Substitutions in a nanobody directed at a Bacillus Activator of Hsp90 ATPase 1 family protein

The target is an Activator of Hsp90 ATPase 1 family protein from Bacillus: MIAEIRKLTDGYIVKFERQFPYTAEEVWSVLTENSSFINIDILECQLNSVLEFTWDKDRVRFEIHNEENGTLLLLKEYIHELTDHTPRDVAGWHICLNLFSFVLEGEEKEFSKDEWQQWFEIYKDKIHEVRG

The starting binder is a nanobody, numbered sequentially along its chain: EVQLQASGGGLVQPGGSLRLSCAASGITFNIYFMSWYRQAPGKQREVVATIDFFDYTNYQDSVEGRFTISRDMAKNTVYLQMNSLKPEDTAVYFCNADNIFNPGDDYWGQGTQVTVSS

All structures and binding effects described here are computed predictions, and none has been measured.

The first mutant carries I100V and F101H in CDR3, and its predicted affinity trails that of the starting design, which remains the template. In the template, I100 rests against target F111, while F101 lies among target W55, D89, G92 and W93. The mutant cannot be placed reliably, but a shorter branch and a smaller, more polar ring plausibly cover this surface less well.

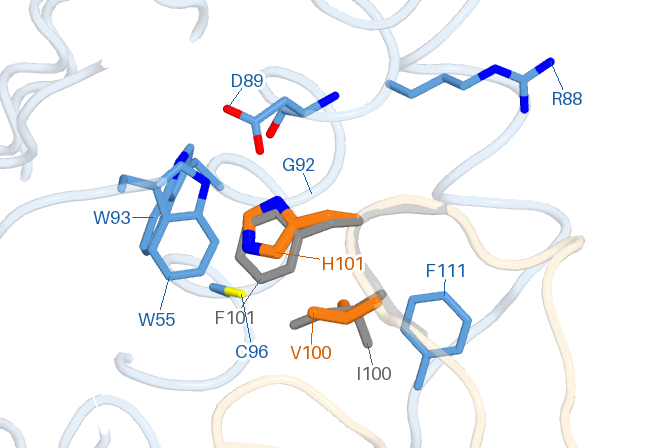
I100V and F101H near target W55, W93 and F111, with old side chains gray, new ones orange and target residues blue. Each close-up shows one of several predicted models, with close polar atoms joined by dashes; the text counts only contacts that most of the models share.

It seems that F29L and N102G, when placed in the template, are highly favorable to predicted binding. Position 29 in CDR1 makes no lasting contact with either side chain. In CDR3, glycine gives up the hydrogen bond from N102 to target R88, while binder I100 moves from target F111 to I95 and binder F54 reaches target L31. Glycine's flexibility may let the loop settle better, although neither substitution is tested alone. Both enter the template.

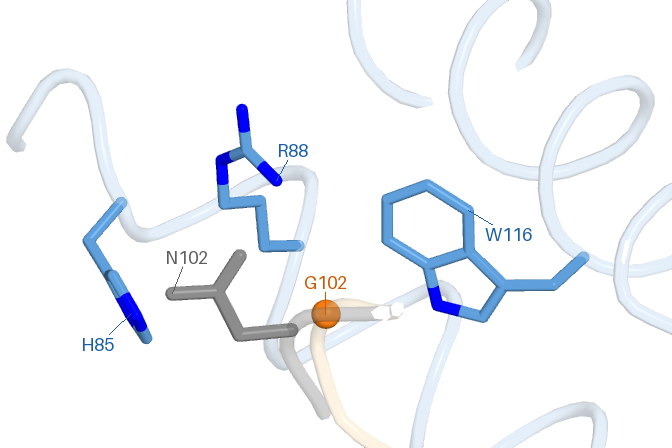
N102G beside target H85, R88 and W116.

Modelling Y56T in CDR2 with D106E in CDR3 suggests better binding, and both are carried forward. Threonine only grazes target V103, against which the tyrosine packs, and glutamate does not reproduce the aspartate's salt bridge to target K113 in this model. These losses do not explain the gain. It may arise elsewhere, since binder N30 adds a backbone hydrogen bond to target S36, and binder I100 and F101 reach target F111 and C96, respectively.

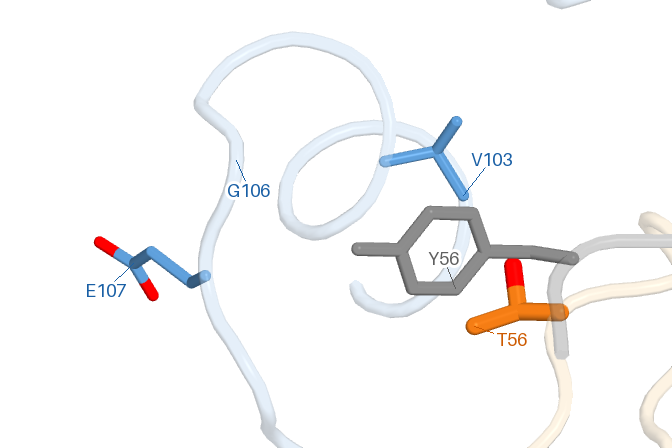
Y56T near target V103, G106 and E107.

In the mutant with D52Y and F53L, both in CDR2, the computed interaction is weakened, so the template stands. Tyrosine keeps the aspartate's contact with target L99 and adds target F111. Leucine retains target C96 but loses the contacts of F53 with target S36 and F37, which pass to binder F54. This suggests a shifted loop, perhaps displaced by the bulky tyrosine.

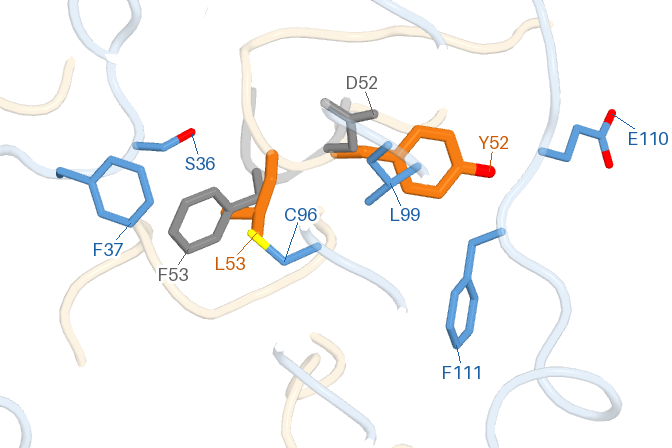
D52Y and F53L among target S36, F37, C96, L99 and F111.

The mutant combining F53W and F101I shows greatly reduced predicted binding. Tryptophan leaves target F37 and C96 for L99 and F111, and nearby binder D55 loses its hydrogen bonds to target S35. Isoleucine keeps the contacts of F101 apart from target D89. The larger indole may disturb CDR2, but removal of the aromatic ring from CDR3 could matter as well.

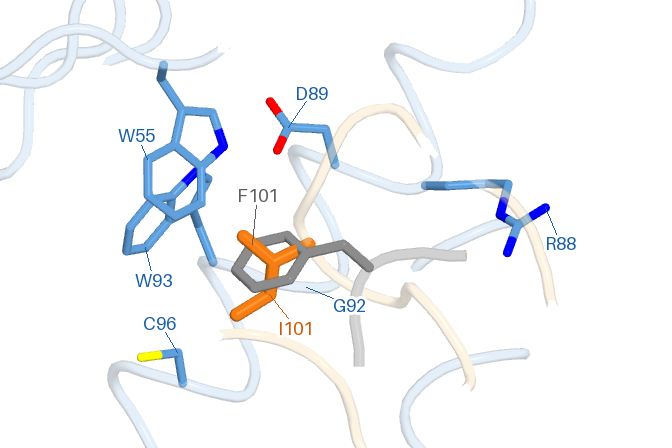
F101I among target W55, D89, G92, W93 and C96.

The predicted affinity conferred by F54H and F101R falls far below that of the template. Binder F54 normally sits against target C96, L99 and F100, and binder F101 against a patch that includes target W55 and W93. No dependable arrangement emerges for the mutant. Burying a polar ring and a charged group on these largely nonpolar surfaces is probably costly.

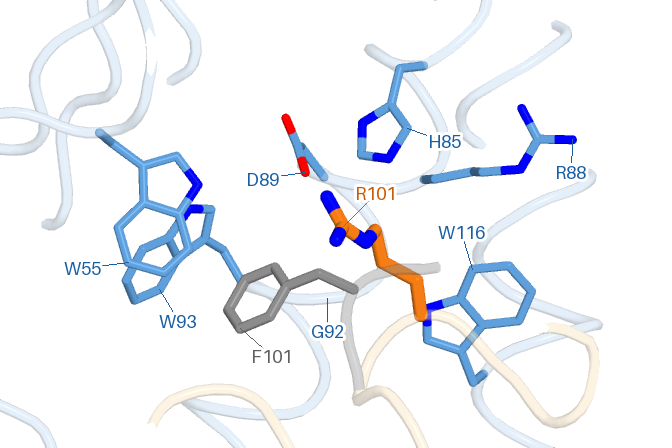
F101R, laid onto the template's pose, near target W55, D89 and W93.

Placing N58S in CDR2 and P103T in CDR3 appears unfavorable to modelled binding. The shorter serine nearly loses the contact of N58 with target E110, and threonine meets target H85 where proline meets target W116. Binder F53 and F54 also separate from target C96 and L99, respectively. This looser hydrophobic packing may account for the decline, which cannot be assigned to either substitution.

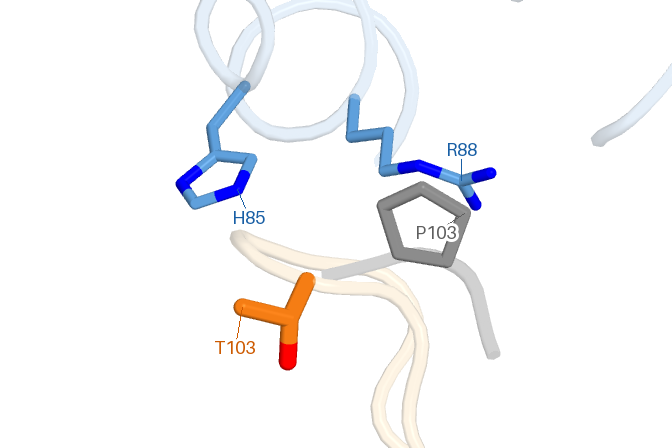
P103T near target H85 and R88, with the template laid onto the mutant's pose.

Calculations on T56M, I100V and P103A suggest poorer binding. Methionine extends to target F102, V103 and E108, where threonine only brushes V103. Valine, however, loses the contact of I100 with target I95 while picking up target W116, and alanine gives up the proline's packing against that tryptophan. The smaller CDR3 side chains may cost more than methionine adds.

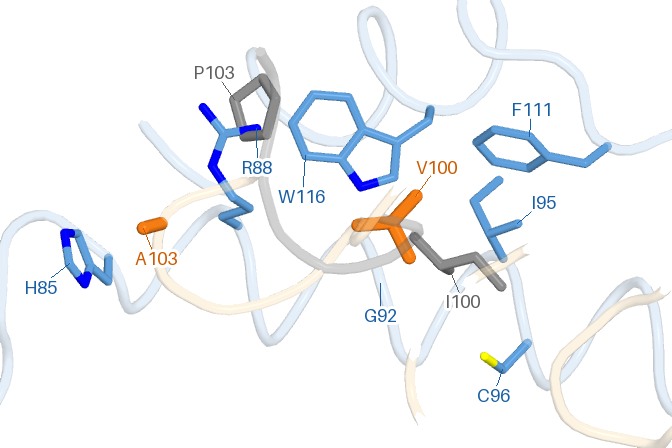
I100V and P103A near target H85, I95, F111 and W116.

With D55N and D98L, the predicted interaction is strengthened, and this mutant becomes the template. In CDR2, position 55 exchanges hydrogen bonds to target S35 for one to the backbone of target N34, while binder F53 gains a bond between its backbone and that of target S36. In CDR3, position 98 trades a salt bridge with target K113 for packing against target F111 and W116. Leucine plausibly suits these aromatic neighbors better than a carboxylate does, though the CDR2 adjustment may also contribute.

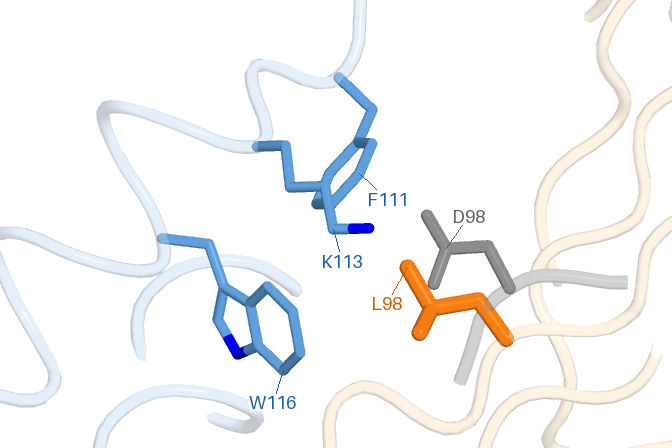
D98L beside target F111, K113 and W116.

The mutant bearing F53E, G102E and P103T shows sharply reduced binding in the calculations. In the template, F53 lies against target F37, C96 and L99, the G102 backbone bonds to target D89, and P103 touches target H85. The mutant's placement is uncertain, but both glutamates look poorly suited, one facing a hydrophobic patch and the other an acidic residue.

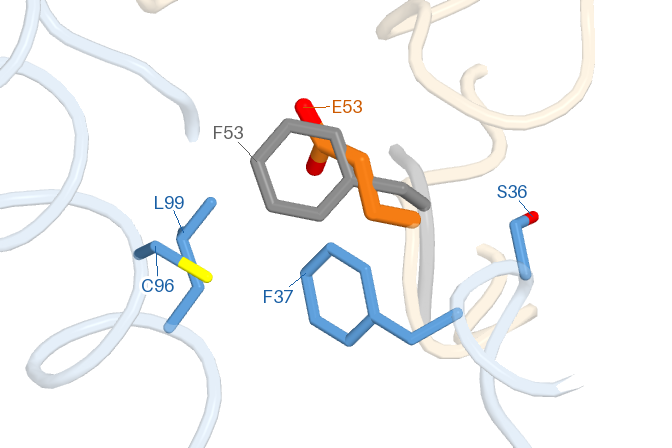
F53E among target S36, F37, C96 and L99.

The expected affinity conferred by F33V and N58S roughly equals that of the template, which is retained. Valine in CDR1 still touches target F111, as phenylalanine does, and serine preserves the asparagine's contact with target E110. Smaller side chains apparently suffice for both contacts in this setting.

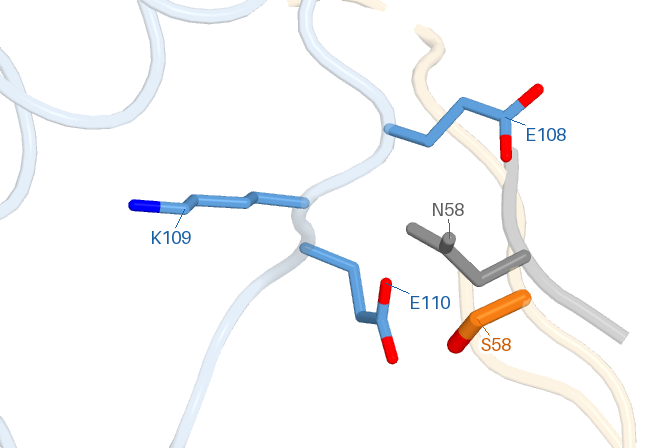
N58S alongside target E108, K109 and E110.

Introducing I100K and F101Y seems strongly unfavorable to predicted binding. The template's I100 nestles among target G92, I95, F111 and W116, and its F101 among target W55, G92, W93 and C96. The mutant yields no trustworthy complex. Lysine would bring a charge into a nonpolar hollow, and the tyrosine hydroxyl may lack room or a partner, so either could be responsible.

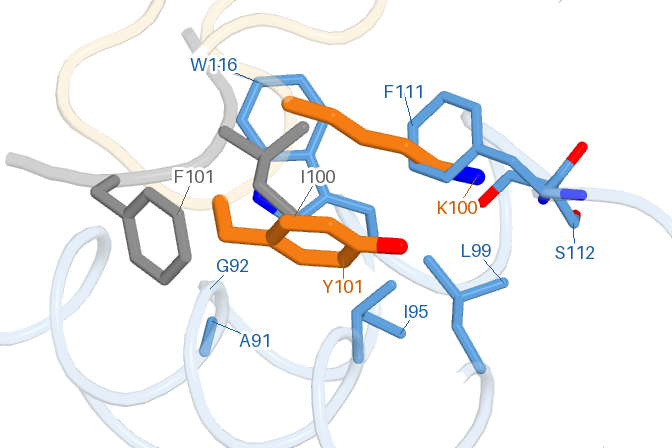
I100K and F101Y, laid onto the template's pose, near target G92, I95, F111 and W116.

Modelling F54L, P103K and E106A points to much poorer binding. By this stage binder F54 spans target S35, F37, C96, L99, F100 and V103, and binder E106 forms a salt bridge with target K113. Leucine offers less surface, alanine cannot form the bridge, and lysine replaces a rigid proline beside target H85. Without a reliable structure, their contributions remain unresolved.

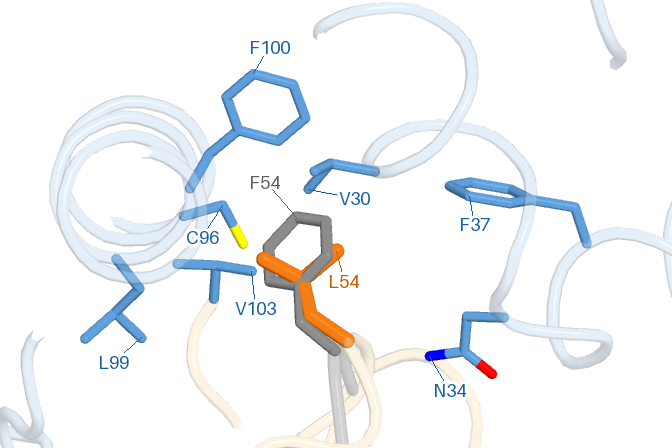
F54L among target F37, C96, L99, F100 and V103.

In the mutant with F54I and E106D, the computed interaction is severely weakened, and no convincing binding mode is found. Aspartate keeps the negative charge and pairs with target K113 in the starting design, so suspicion falls mainly on position 54. A branched aliphatic group probably cannot replace the flat ring against target F37 and F100, although F54I is not tested alone.

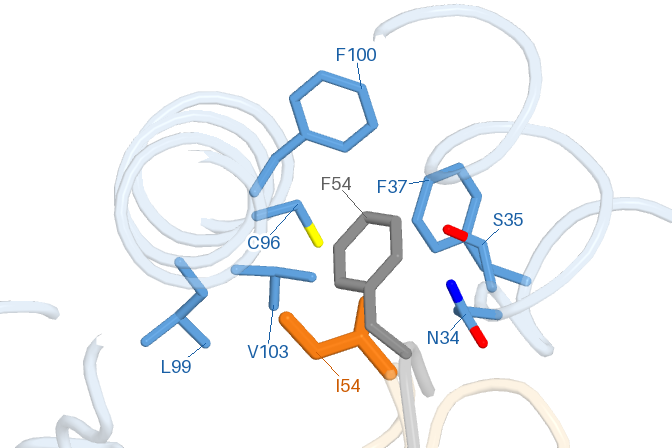
F54I near target F37, C96, L99 and F100.

The mutant carrying N58Q, F101I and G102N shows much lower predicted binding, and its contacts cannot be assigned with confidence. Glutamine lengthens the side chain next to target E110, isoleucine removes the ring beside target W55 and W93, and asparagine replaces the glycine bonded to target D89. The result fits a preference for phenylalanine followed by glycine in CDR3, without isolating either.

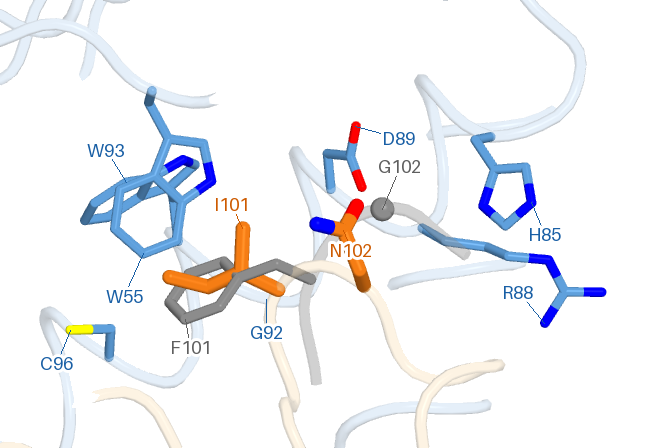
F101I and G102N near target W55, R88, D89 and W93.

The modelled affinity conferred by N30E and F54K trails far behind that of the template. N30 in CDR1 ordinarily touches target S36 and makes a backbone hydrogen bond to it, while binder F54 covers the hydrophobic patch around target L99. The mutant has no well-defined position on the target. A lysine charge in that patch is the likelier problem, though the glutamate may add to it.

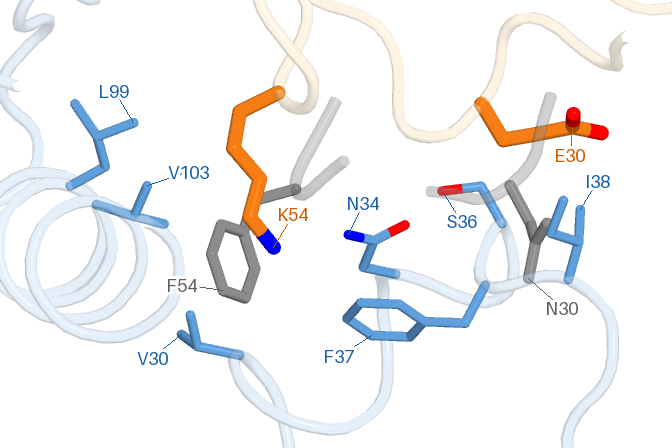
N30E and F54K near target S36, F37, L99 and V103.

It appears that N58S with N99G is unfavorable to predicted binding. Serine turns the contact with target E110 into a hydrogen bond, and glycine in CDR3 loses only a glancing contact with target W116. Elsewhere, however, binder L98 parts from target W116, and binder D52 and F53 from target L99. N99 may therefore help to hold the loop in shape despite its slight direct role.

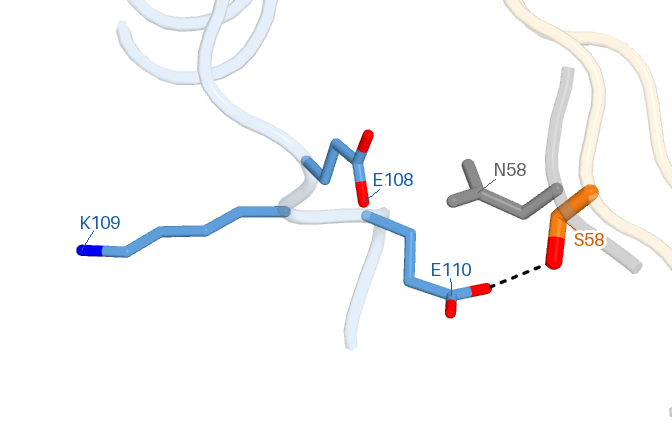
N58S next to target E108, K109 and E110.

Calculations on F33V, F53L and P103T suggest better binding, and all three are kept. Valine maintains the contact with target F111, and threonine that with target H85. Leucine relinquishes target C96 and L99 but, unlike in its pairing with D52Y, preserves the backbone bonds to target S36 and the packing against target F37. Binder F54, L98 and F101 gain contacts with target N34, K113 and D89, respectively, so the benefit may come from small adjustments across the interface.

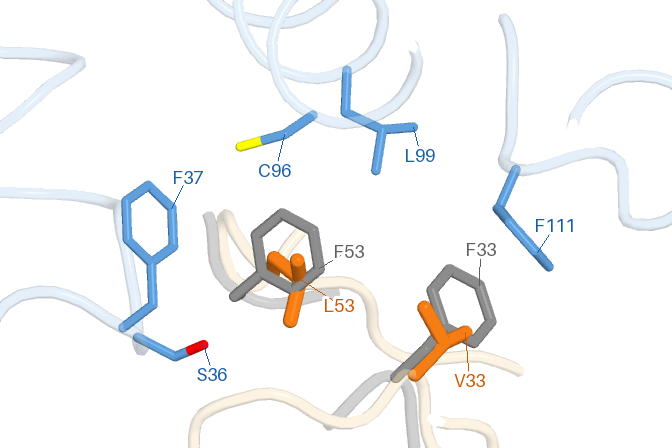
F33V and F53L among target S36, F37, C96, L99 and F111.

This last mutant is the best design overall, with a confidently modelled interface and far better predicted binding than the start. It carries F29L, F33V, F53L, D55N, Y56T, D98L, N102G, P103T and D106E.

Its sequence is: EVQLQASGGGLVQPGGSLRLSCAASGITLNIYVMSWYRQAPGKQREVVATIDLFNTTNYQDSVEGRFTISRDMAKNTVYLQMNSLKPEDTAVYFCNALNIFGTGDEYWGQGTQVTVSS

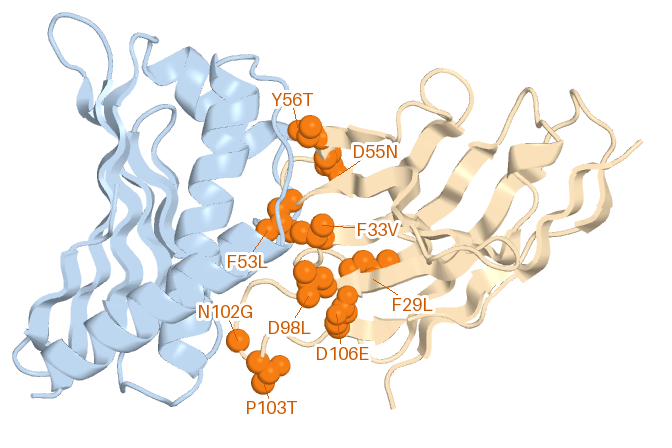
The final complex, with the target pale blue, the binder pale orange and side chains that differ from the start as orange spheres.

Taken together, the predictions favor a binder with hydrophobic anchors in both CDR2 and CDR3, although the grouped substitutions make each individual preference an inference. In CDR2, they favor phenylalanine at 54, against target F37, C96, L99 and F100, and leucine or phenylalanine at 53 with its backbone bonded to target S36. In CDR3, they favor leucine at 98 and isoleucine at 100 against target F111 and W116, phenylalanine at 101 against target W55 and W93, and glycine at 102 beside target D89. Polar contacts surround this core, from binder N30 to target S36, binder N55 to target N34, and binder E106 to target K113.

Binder positions 33, 56 and 103 can accept small side chains such as valine at the first and threonine at the other two, depending on the accompanying changes. The predictions disfavor designs that put charge at binder positions 53, 54 or 100 to 102, or glycine at 99. Most consistently, every mutant that replaces F54 or F101 is expected to bind less well, even when the replacement is hydrophobic.